The starting design, a 121-residue nanobody, lay across a helix and a strand of a DUF2969 domain-containing protein from Secundilactobacillus.

Target sequence: MSKKNRPIEVNIEEHEDAGVTITDVLVGQTKIGEVRPVEDRFDAKLEGESTMRFKTLDEAVESLLMKYNLHHG

Starting design: QVQLVESGGGLVQAGGSLRLSCAASGFTFSFIIMRWYRQAPGKEREWVAAILSKGSYTYYADSVKGRFTISRDNAKNTVYLQMNSLKPEDTAVYYCNVLEFPGGGRAYDYWGQGTQVTVSA

Folding the sequences together gives this model.
Amino acid sequence: MSKKNRPIEVNIEEHEDAGVTITDVLVGQTKIGEVRPVEDRFDAKLEGESTMRFKTLDEAVESLLMKYNLHHG
Amino acid sequence: QVQLVESGGGLVQAGGSLRLSCAASGFTFSFIIMRWYRQAPGKEREWVAAILSKGSYTYYADSVKGRFTISRDNAKNTVYLQMNSLKPEDTAVYYCNVLEFPGGGRAYDYWGQGTQVTVSA
Repeated sequence: MSKKNRPIEVNIEEHEDAGVTITDVLVGQTKIGEVRPVEDRFDAKLEGESTMRFKTLDEAVESLLMKYNLHHG
Repeated sequence: QVQLVESGGGLVQAGGSLRLSCAASGFTFSFIIMRWYRQAPGKEREWVAAILSKGSYTYYADSVKGRFTISRDNAKNTVYLQMNSLKPEDTAVYYCNVLEFPGGGRAYDYWGQGTQVTVSA
């Protein structure tokens, strides 16, 4: 039986910027990063780090949570 | 109930190879990020590699880039770590880790029991 750590509370919110839907990723009440659609891809940006590019929104969001958890978990 | 079972560890000479496996059960397939960590005696556990839920994006610690390859077989809920060009510094207990993210709400991570890898000079 595998051991479970304390949960991370994750909220996904959306807002519009000049007609483009931006996805915000929050841990608790702190925004950790955002995802922007750019042409046919998605750019994910974690606070204080370089932008990463993904084929899908879901993978971009996953990457933010994974990288956040790597440094804080 | 969730389970992570590592296998494939052992004793190998420097320059050799091992393939670790981690079978994950009880998880929602599309929500799991799989990772490998390792812990050498007297040291903090350190991250080694990660693979996202669809398998298209992989990440490595600098110390293993070019030598280790993470992959997954989603039909079997299994992740692999191919370890090539092994060095004595790679000696550690290797742990499988799952970060389960169901698309909002609470994300959880889970740890396996570990498998010993020993690399002799």

Residues are numbered sequentially along each chain, without an antibody numbering scheme. All structures and binding effects were predicted from computer models, not measured.

CDR1 and CDR2 covered the target helix running from Glu59 to Leu70, with binder Ser53 hydrogen-bonded to target Glu62. CDR3 ran alongside the target's N-terminal segment, where binder Gly105, Ala107 and Asp109 made backbone hydrogen bonds with target Val10, Ile8 and Asn5, respectively. Binder Leu99 and Phe101 rested against target Leu65.

The first variant, p.Ser56Pro/p.Ala107Tyr, was predicted to be a far worse binder than the starting design. Binder Ser56 had only grazed target Glu59, while Ala107 had paired with the Ile8 backbone. The variant could not be placed reliably on the target. Proline may have distorted CDR2, or tyrosine may have crowded the paired strands.

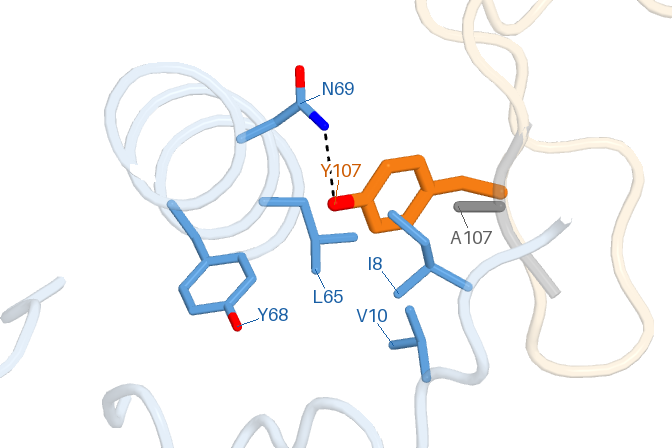
Close-up of p.Ala107Tyr with target Ile8, Val10 and Leu65, showing the old side chain in gray, the new one in orange and target residues in blue. In every panel, a dashed line is a polar contact in that particular model; some don't hold up in repeat predictions, and the text doesn't count them.

For p.Asp109His, predicted affinity declined from that of the starting design. Binder Asp109 had engaged target Asn5 through both backbone and side chain. With histidine, no dependable binding arrangement emerged, so it was unclear whether lost bonding or the added ring was responsible.

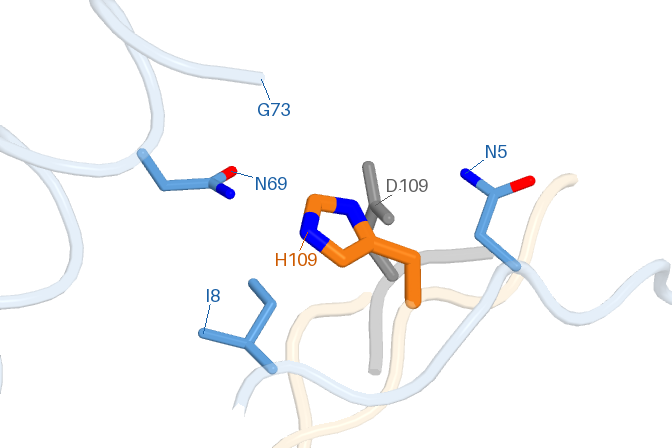
Close-up of p.Asp109His with target Asn5, Ile8 and Asn69.

The p.Ser53Asp/p.Tyr110Phe pair seemed to diminish predicted affinity sharply. Binder Ser53 had hydrogen-bonded to target Glu62, and Tyr110 had leaned against target Lys4. The new complex was too uncertain to interpret. Placing a carboxylate beside Glu62 was a plausible liability, although the mutations were not separated.

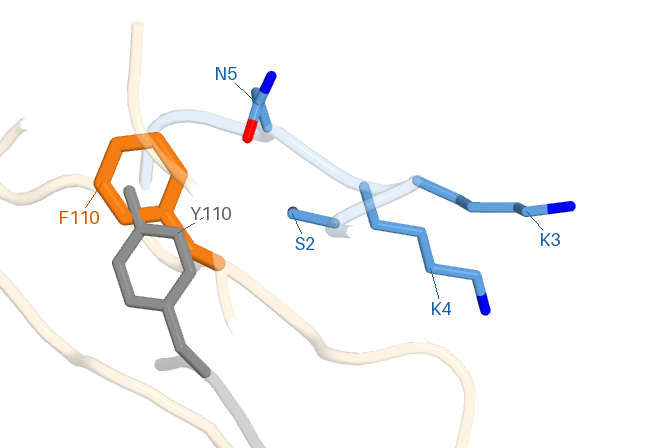
Close-up of p.Tyr110Phe with target Lys3, Lys4 and Asn5.

In the models, p.Ala50Val/p.Tyr108Lys made the nanobody a much looser binder. Binder Ala50 had touched target Met66, and Tyr108 had lain against target Lys4 and Pro7. Again there was no reliable placement. Valine may have been too bulky, or the new lysine may have been repelled by the basic target N-terminus.

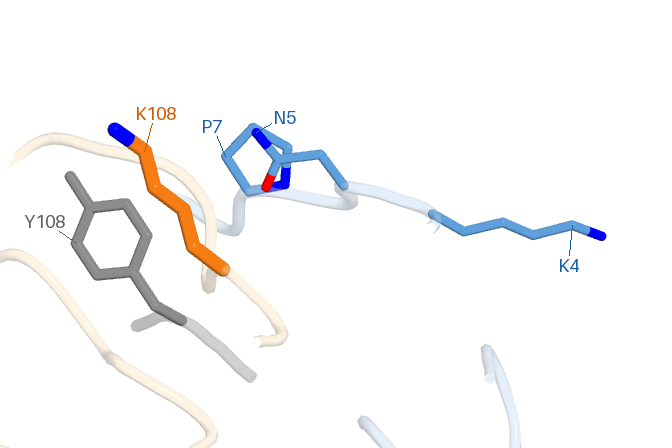
Close-up of p.Tyr108Lys with target Lys4, Asn5 and Pro7.

The p.Gly105Leu mutation was computed to be an affinity-reducing change. Leucine kept the backbone bond to target Val10 but added no contact, and binder Tyr59 lost touch with target Lys67. The loop may have depended on the flexibility of glycine. The starting design remained the best design so far.

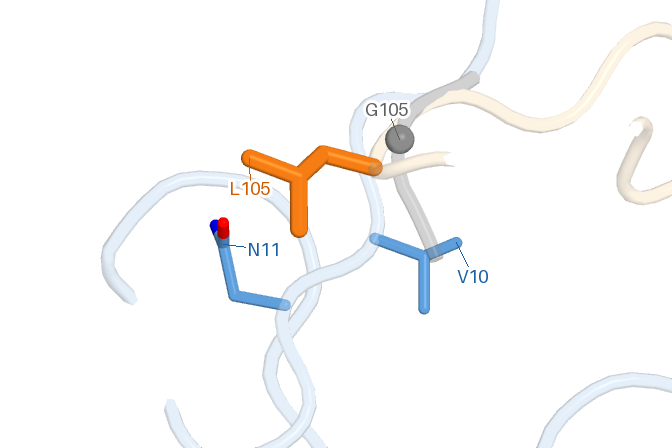
Close-up of p.Gly105Leu with target Val10 and Asn11.

The p.Arg35Ile/p.Tyr59Trp variant was predicted to be a better binder than the starting design. Binder position 35 exchanged a hydrogen bond to target Asn69 for nonpolar contact with Leu70, and binder Asn97 took up bonding to Asn69. Trp59 kept the tyrosine's contact with target Met66 and reached Phe54 in place of Lys67, while binder Leu52 gained contact with target Glu59. Better coverage of hydrophobic surface may explain the gain, but neither mutation was tested alone. Both were carried forward.

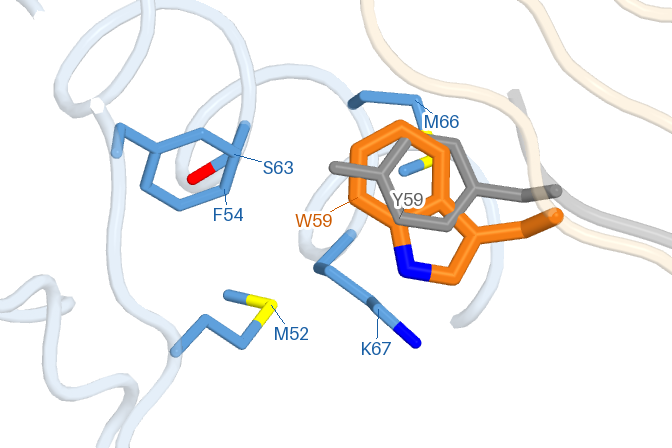
Close-up of p.Tyr59Trp with target Phe54, Met66 and Lys67.

With p.Arg106Met, predicted affinity showed no real departure from the best design so far. Binder Arg106 had only skimmed target Pro7, Ile8 and Val10, whereas methionine settled against Glu9. The positive charge appeared dispensable, and the mutation was not kept.

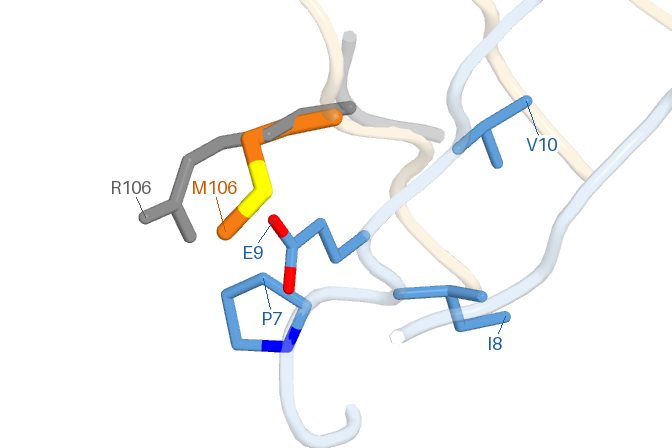
Close-up of p.Arg106Met with target Pro7, Ile8, Glu9 and Val10.

The p.Tyr110Ser mutation seemed to leave modelled affinity intact. The ring's contact with target Lys4 gave way to a serine hydrogen bond with Asn5, and binder Leu4 lost its packing against target Ser2. These changes may have balanced, suggesting that no aromatic ring was required here. Tyr110 was retained.

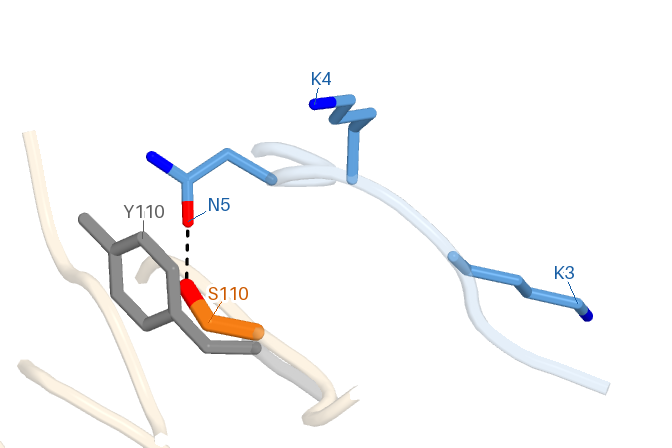
Close-up of p.Tyr110Ser with target Lys3, Lys4 and Asn5.

The p.Ile33Val/p.Tyr108Met pair was expected to make binding neither tighter nor looser. Binder Val33 kept target Met66 but no longer reached Glu62, and Met108 kept target Pro7 but not Lys4. Elsewhere, binder Leu52 gained target Phe54, Tyr110 shifted from target Lys4 to Asn5, and Asp109 lost a hydrogen bond to Asn5. The preserved nonpolar contacts may have sufficed. Neither mutation was adopted.

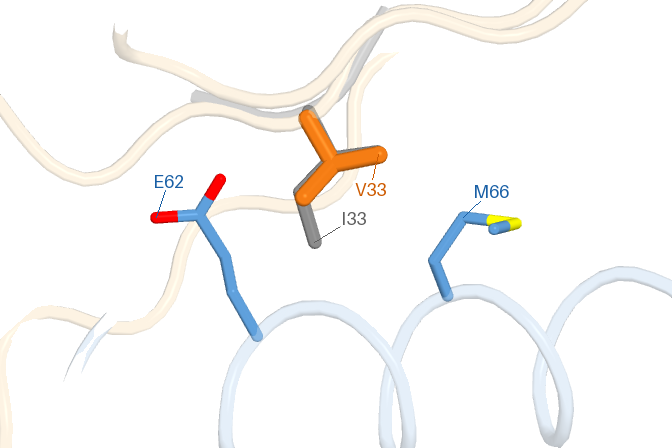
Close-up of p.Ile33Val with target Glu62 and Met66.

By prediction, p.Leu52Val/p.Tyr57Phe was a strongly affinity-reducing change. Binder Leu52 had spanned target Glu59, Glu62 and Ser63, but the shorter valine reached only Glu62. Phe57 stayed against target Phe54 and Glu59 but lacked the hydroxyl that had bonded to the Lys55 backbone. Binder Lys54 also lost target Glu59, and Leu99 lost Asn69. Either mutation could have loosened the fit of CDR2.

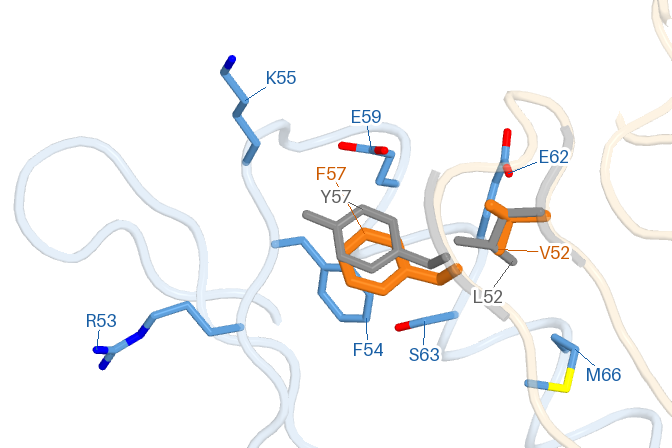
Close-up of p.Leu52Val/p.Tyr57Phe with target Phe54, Lys55, Glu59, Glu62 and Ser63.

The p.Ile35Ala/p.Arg106Lys variant was modelled as about as good a binder as the best design so far. Binder Ala35 gave up the contact with target Leu70, while Lys106 lay against target Pro7 and Asp109 gained a hydrogen bond to Asn69. Either the Ile35 contact contributed little or these gains offset its loss. The variant was not carried forward.

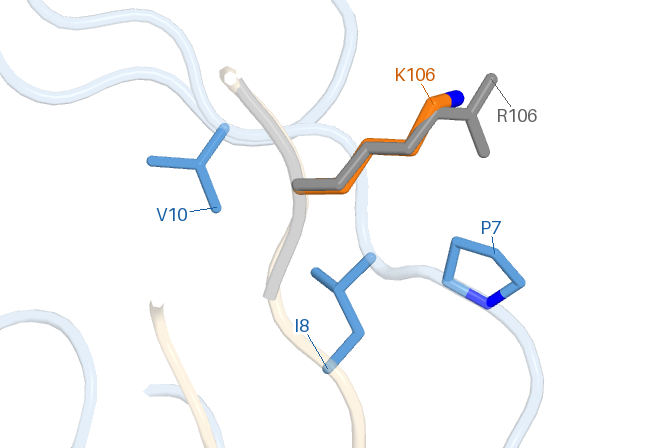
Close-up of p.Arg106Lys with target Pro7, Ile8 and Val10.

For p.Ala50Phe/p.Ala107Ile, computed affinity declined. Binder Phe50 extended beyond target Met66 to Lys67 and Leu70, and Ile107 added contact with target Val10 and Leu65 while keeping the Ile8 backbone bond. However, binder Trp59 lost target Met66, Leu99 moved from Leu65 to Met66, and Asn97 lost its bond to Asn69. The larger side chains appeared to displace their neighbors rather than fill empty space.

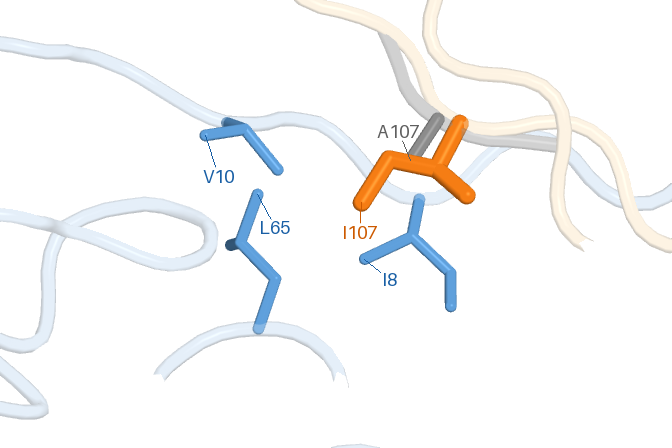
Close-up of p.Ala107Ile with target Ile8, Val10 and Leu65.

The p.Ser53Tyr/p.Tyr110Asp pair seemed to diminish predicted affinity greatly. It replaced the binder residues facing target Glu62 and Lys4, and gave no trustworthy complex. Because position 110 had tolerated serine, suspicion fell on the loss of Ser53, whose small hydroxyl side chain suited Glu62. An effect of Asp110 could not be excluded.

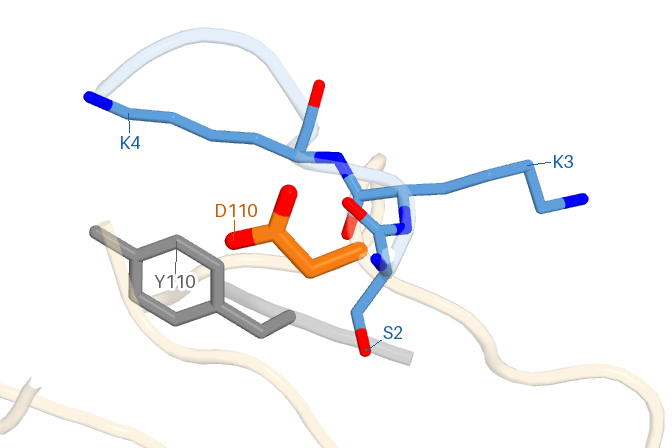
Close-up of p.Tyr110Asp with target Ser2, Lys3 and Lys4, with the variant laid onto the earlier design's pose.

In the models, p.Ile33Leu/p.Tyr110Lys gave a looser binder than the best design so far. Binder Leu33 preserved contact with target Glu62 and Met66, but Lys110 left target Lys4 and only brushed Asn5. Binder Leu4 disengaged from target Ser2, and Leu99 from Asn69. Repulsion between Lys110 and the target's N-terminal lysines was possible, though the altered shape at position 33 may also have mattered.

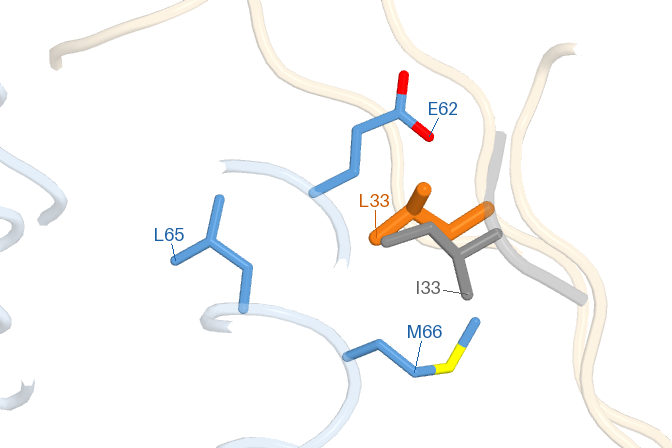
Close-up of p.Ile33Leu with target Glu62, Leu65 and Met66.

The p.Asp109Lys mutation was predicted to be an affinity-enhancing change. Binder Lys109 gave up the aspartate's bonds to target Asn5 and hydrogen-bonded to Asn69 instead. Binder Leu4 lost target Ser2, and Tyr108 lost Lys4, so the contacts did not fully explain the gain. A long, flexible donor may have reached the end of the helix more comfortably than aspartate or histidine, although histidine was tested in an earlier background. This variant became the best design so far.

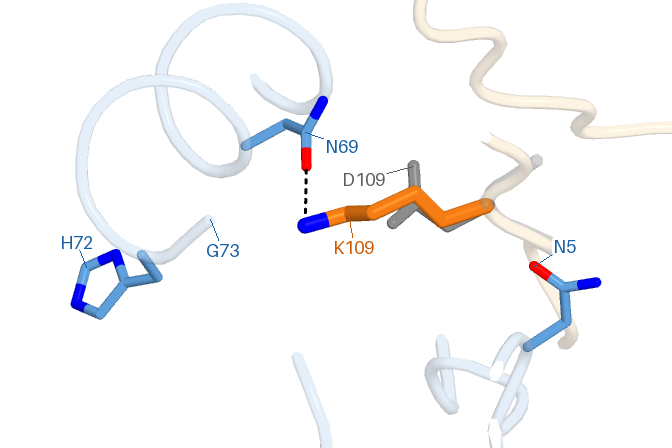
Close-up of p.Asp109Lys with target Asn5, Asn69, His72 and Gly73.

The p.Tyr57Pro/p.Ala107Val variant was predicted to be a far worse binder than the best design so far. Binder Pro57 kept target Phe54 but lost Glu59 and the Lys55 backbone bond. Val107 held the bond to target Ile8 and touched Val10 and Leu65, while binder Phe101 and Leu99, respectively, lost those partners. Some contacts with the target N-terminus returned, but apparently could not make up for disruption in both loops.

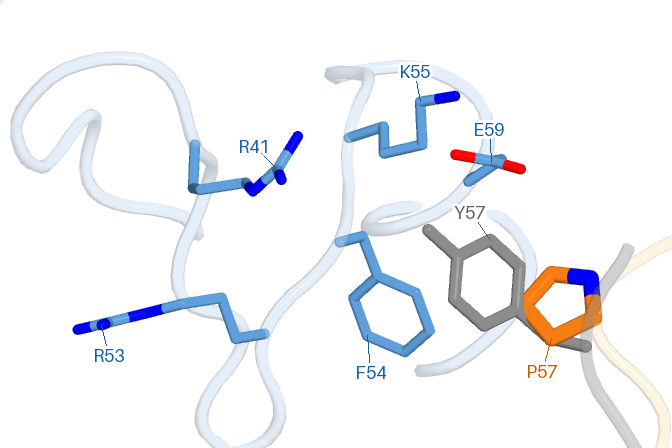
Close-up of p.Tyr57Pro with target Phe54, Lys55 and Glu59.

With p.Ala50Arg/p.Ala107Val, computed affinity fell steeply. Binder Arg50 reached target Leu70 as well as Met66, bringing a charge onto a hydrophobic patch. Val107 kept its backbone bond and again touched target Val10 as binder Phe101 lost it. Hydrogen bonds were gained at target Met1 and Ser2. Crowding at either mutated site could explain the result.

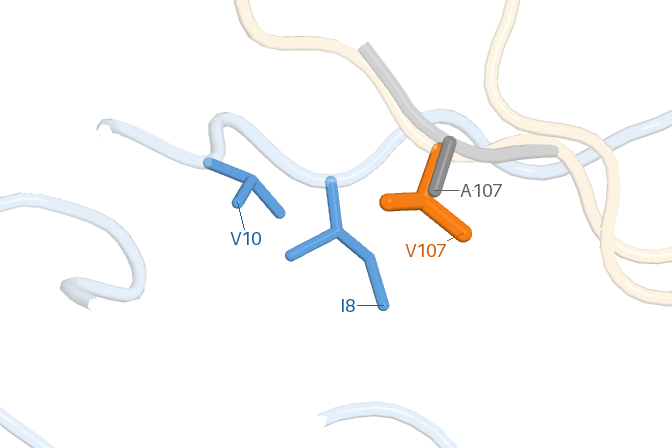
Close-up of p.Ala107Val with target Ile8 and Val10.

The p.Ser56Glu/p.Asn97Phe pair seemed to enhance predicted affinity. Where serine had hardly reached the target, binder Glu56 formed a salt bridge with target Lys55, despite lying near the like-charged Glu59. Phe97 rested against target Asn69 instead of hydrogen-bonding to it, and binder Tyr37 supplied that bond. Binder Leu99 gained target Ile8, and Lys109 bonded to the target Lys4 backbone. The charge pairing, the new packing or both may have helped, and both mutations were kept.

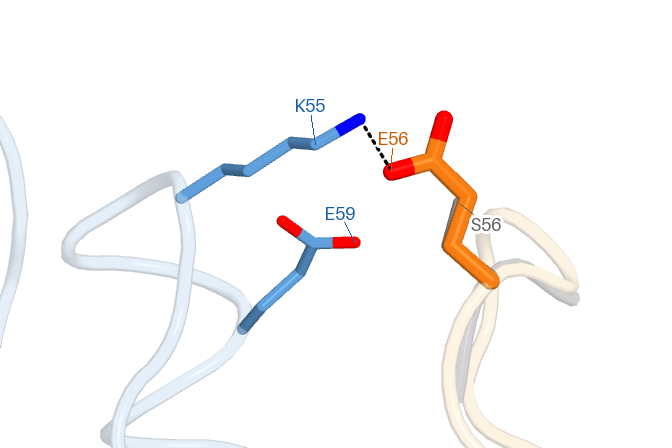
Close-up of p.Ser56Glu with target Lys55 and Glu59.

The best design overall was therefore p.Arg35Ile/p.Ser56Glu/p.Tyr59Trp/p.Asn97Phe/p.Asp109Lys. It was predicted to bind far better than the starting design, and its interface was modelled with confidence.

Final design: QVQLVESGGGLVQAGGSLRLSCAASGFTFSFIIMIWYRQAPGKEREWVAAILSKGEYTWYADSVKGRFTISRDNAKNTVYLQMNSLKPEDTAVYYCFVLEFPGGGRAYKYWGQGTQVTVSA

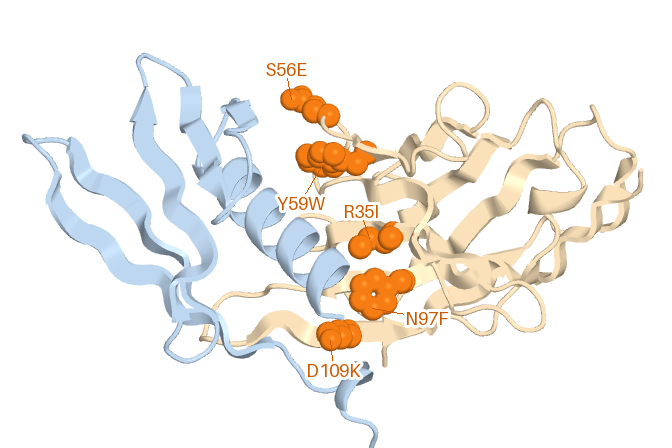
The whole final complex, with the target in pale blue, the binder in pale orange and side chains that differ from the start as orange spheres.

The predictions favored a binder that covered the target's Phe54, Leu65, Met66 and Leu70 with nonpolar side chains while pairing its CDR3 backbone with Ile8 and Val10. In CDR2, they favored a small hydroxyl at 53 for target Glu62, the reach of leucine at 52, tyrosine at 57 for the Lys55 backbone, and tryptophan at 59 over Phe54 and Met66. Binder Leu99 and Phe101 supplied the CDR3 packing, with glycine preferred at 105 and a long donor such as lysine at 109. Ile35, Glu56 and Phe97 belonged to favored pairs, and positions 33, 106, 108 and 110 accepted some substitution.

The predictions disfavored every variant that enlarged binder Ala50 or Ala107, replaced Ser53 or Tyr57, or put lysine at 108 or 110. These changes were tested only in pairs, so their individual costs remained uncertain. The pattern suggested keeping small residues at the tight sites, preserving the CDR2 hydrogen bonds and avoiding bulk that displaces an existing contact.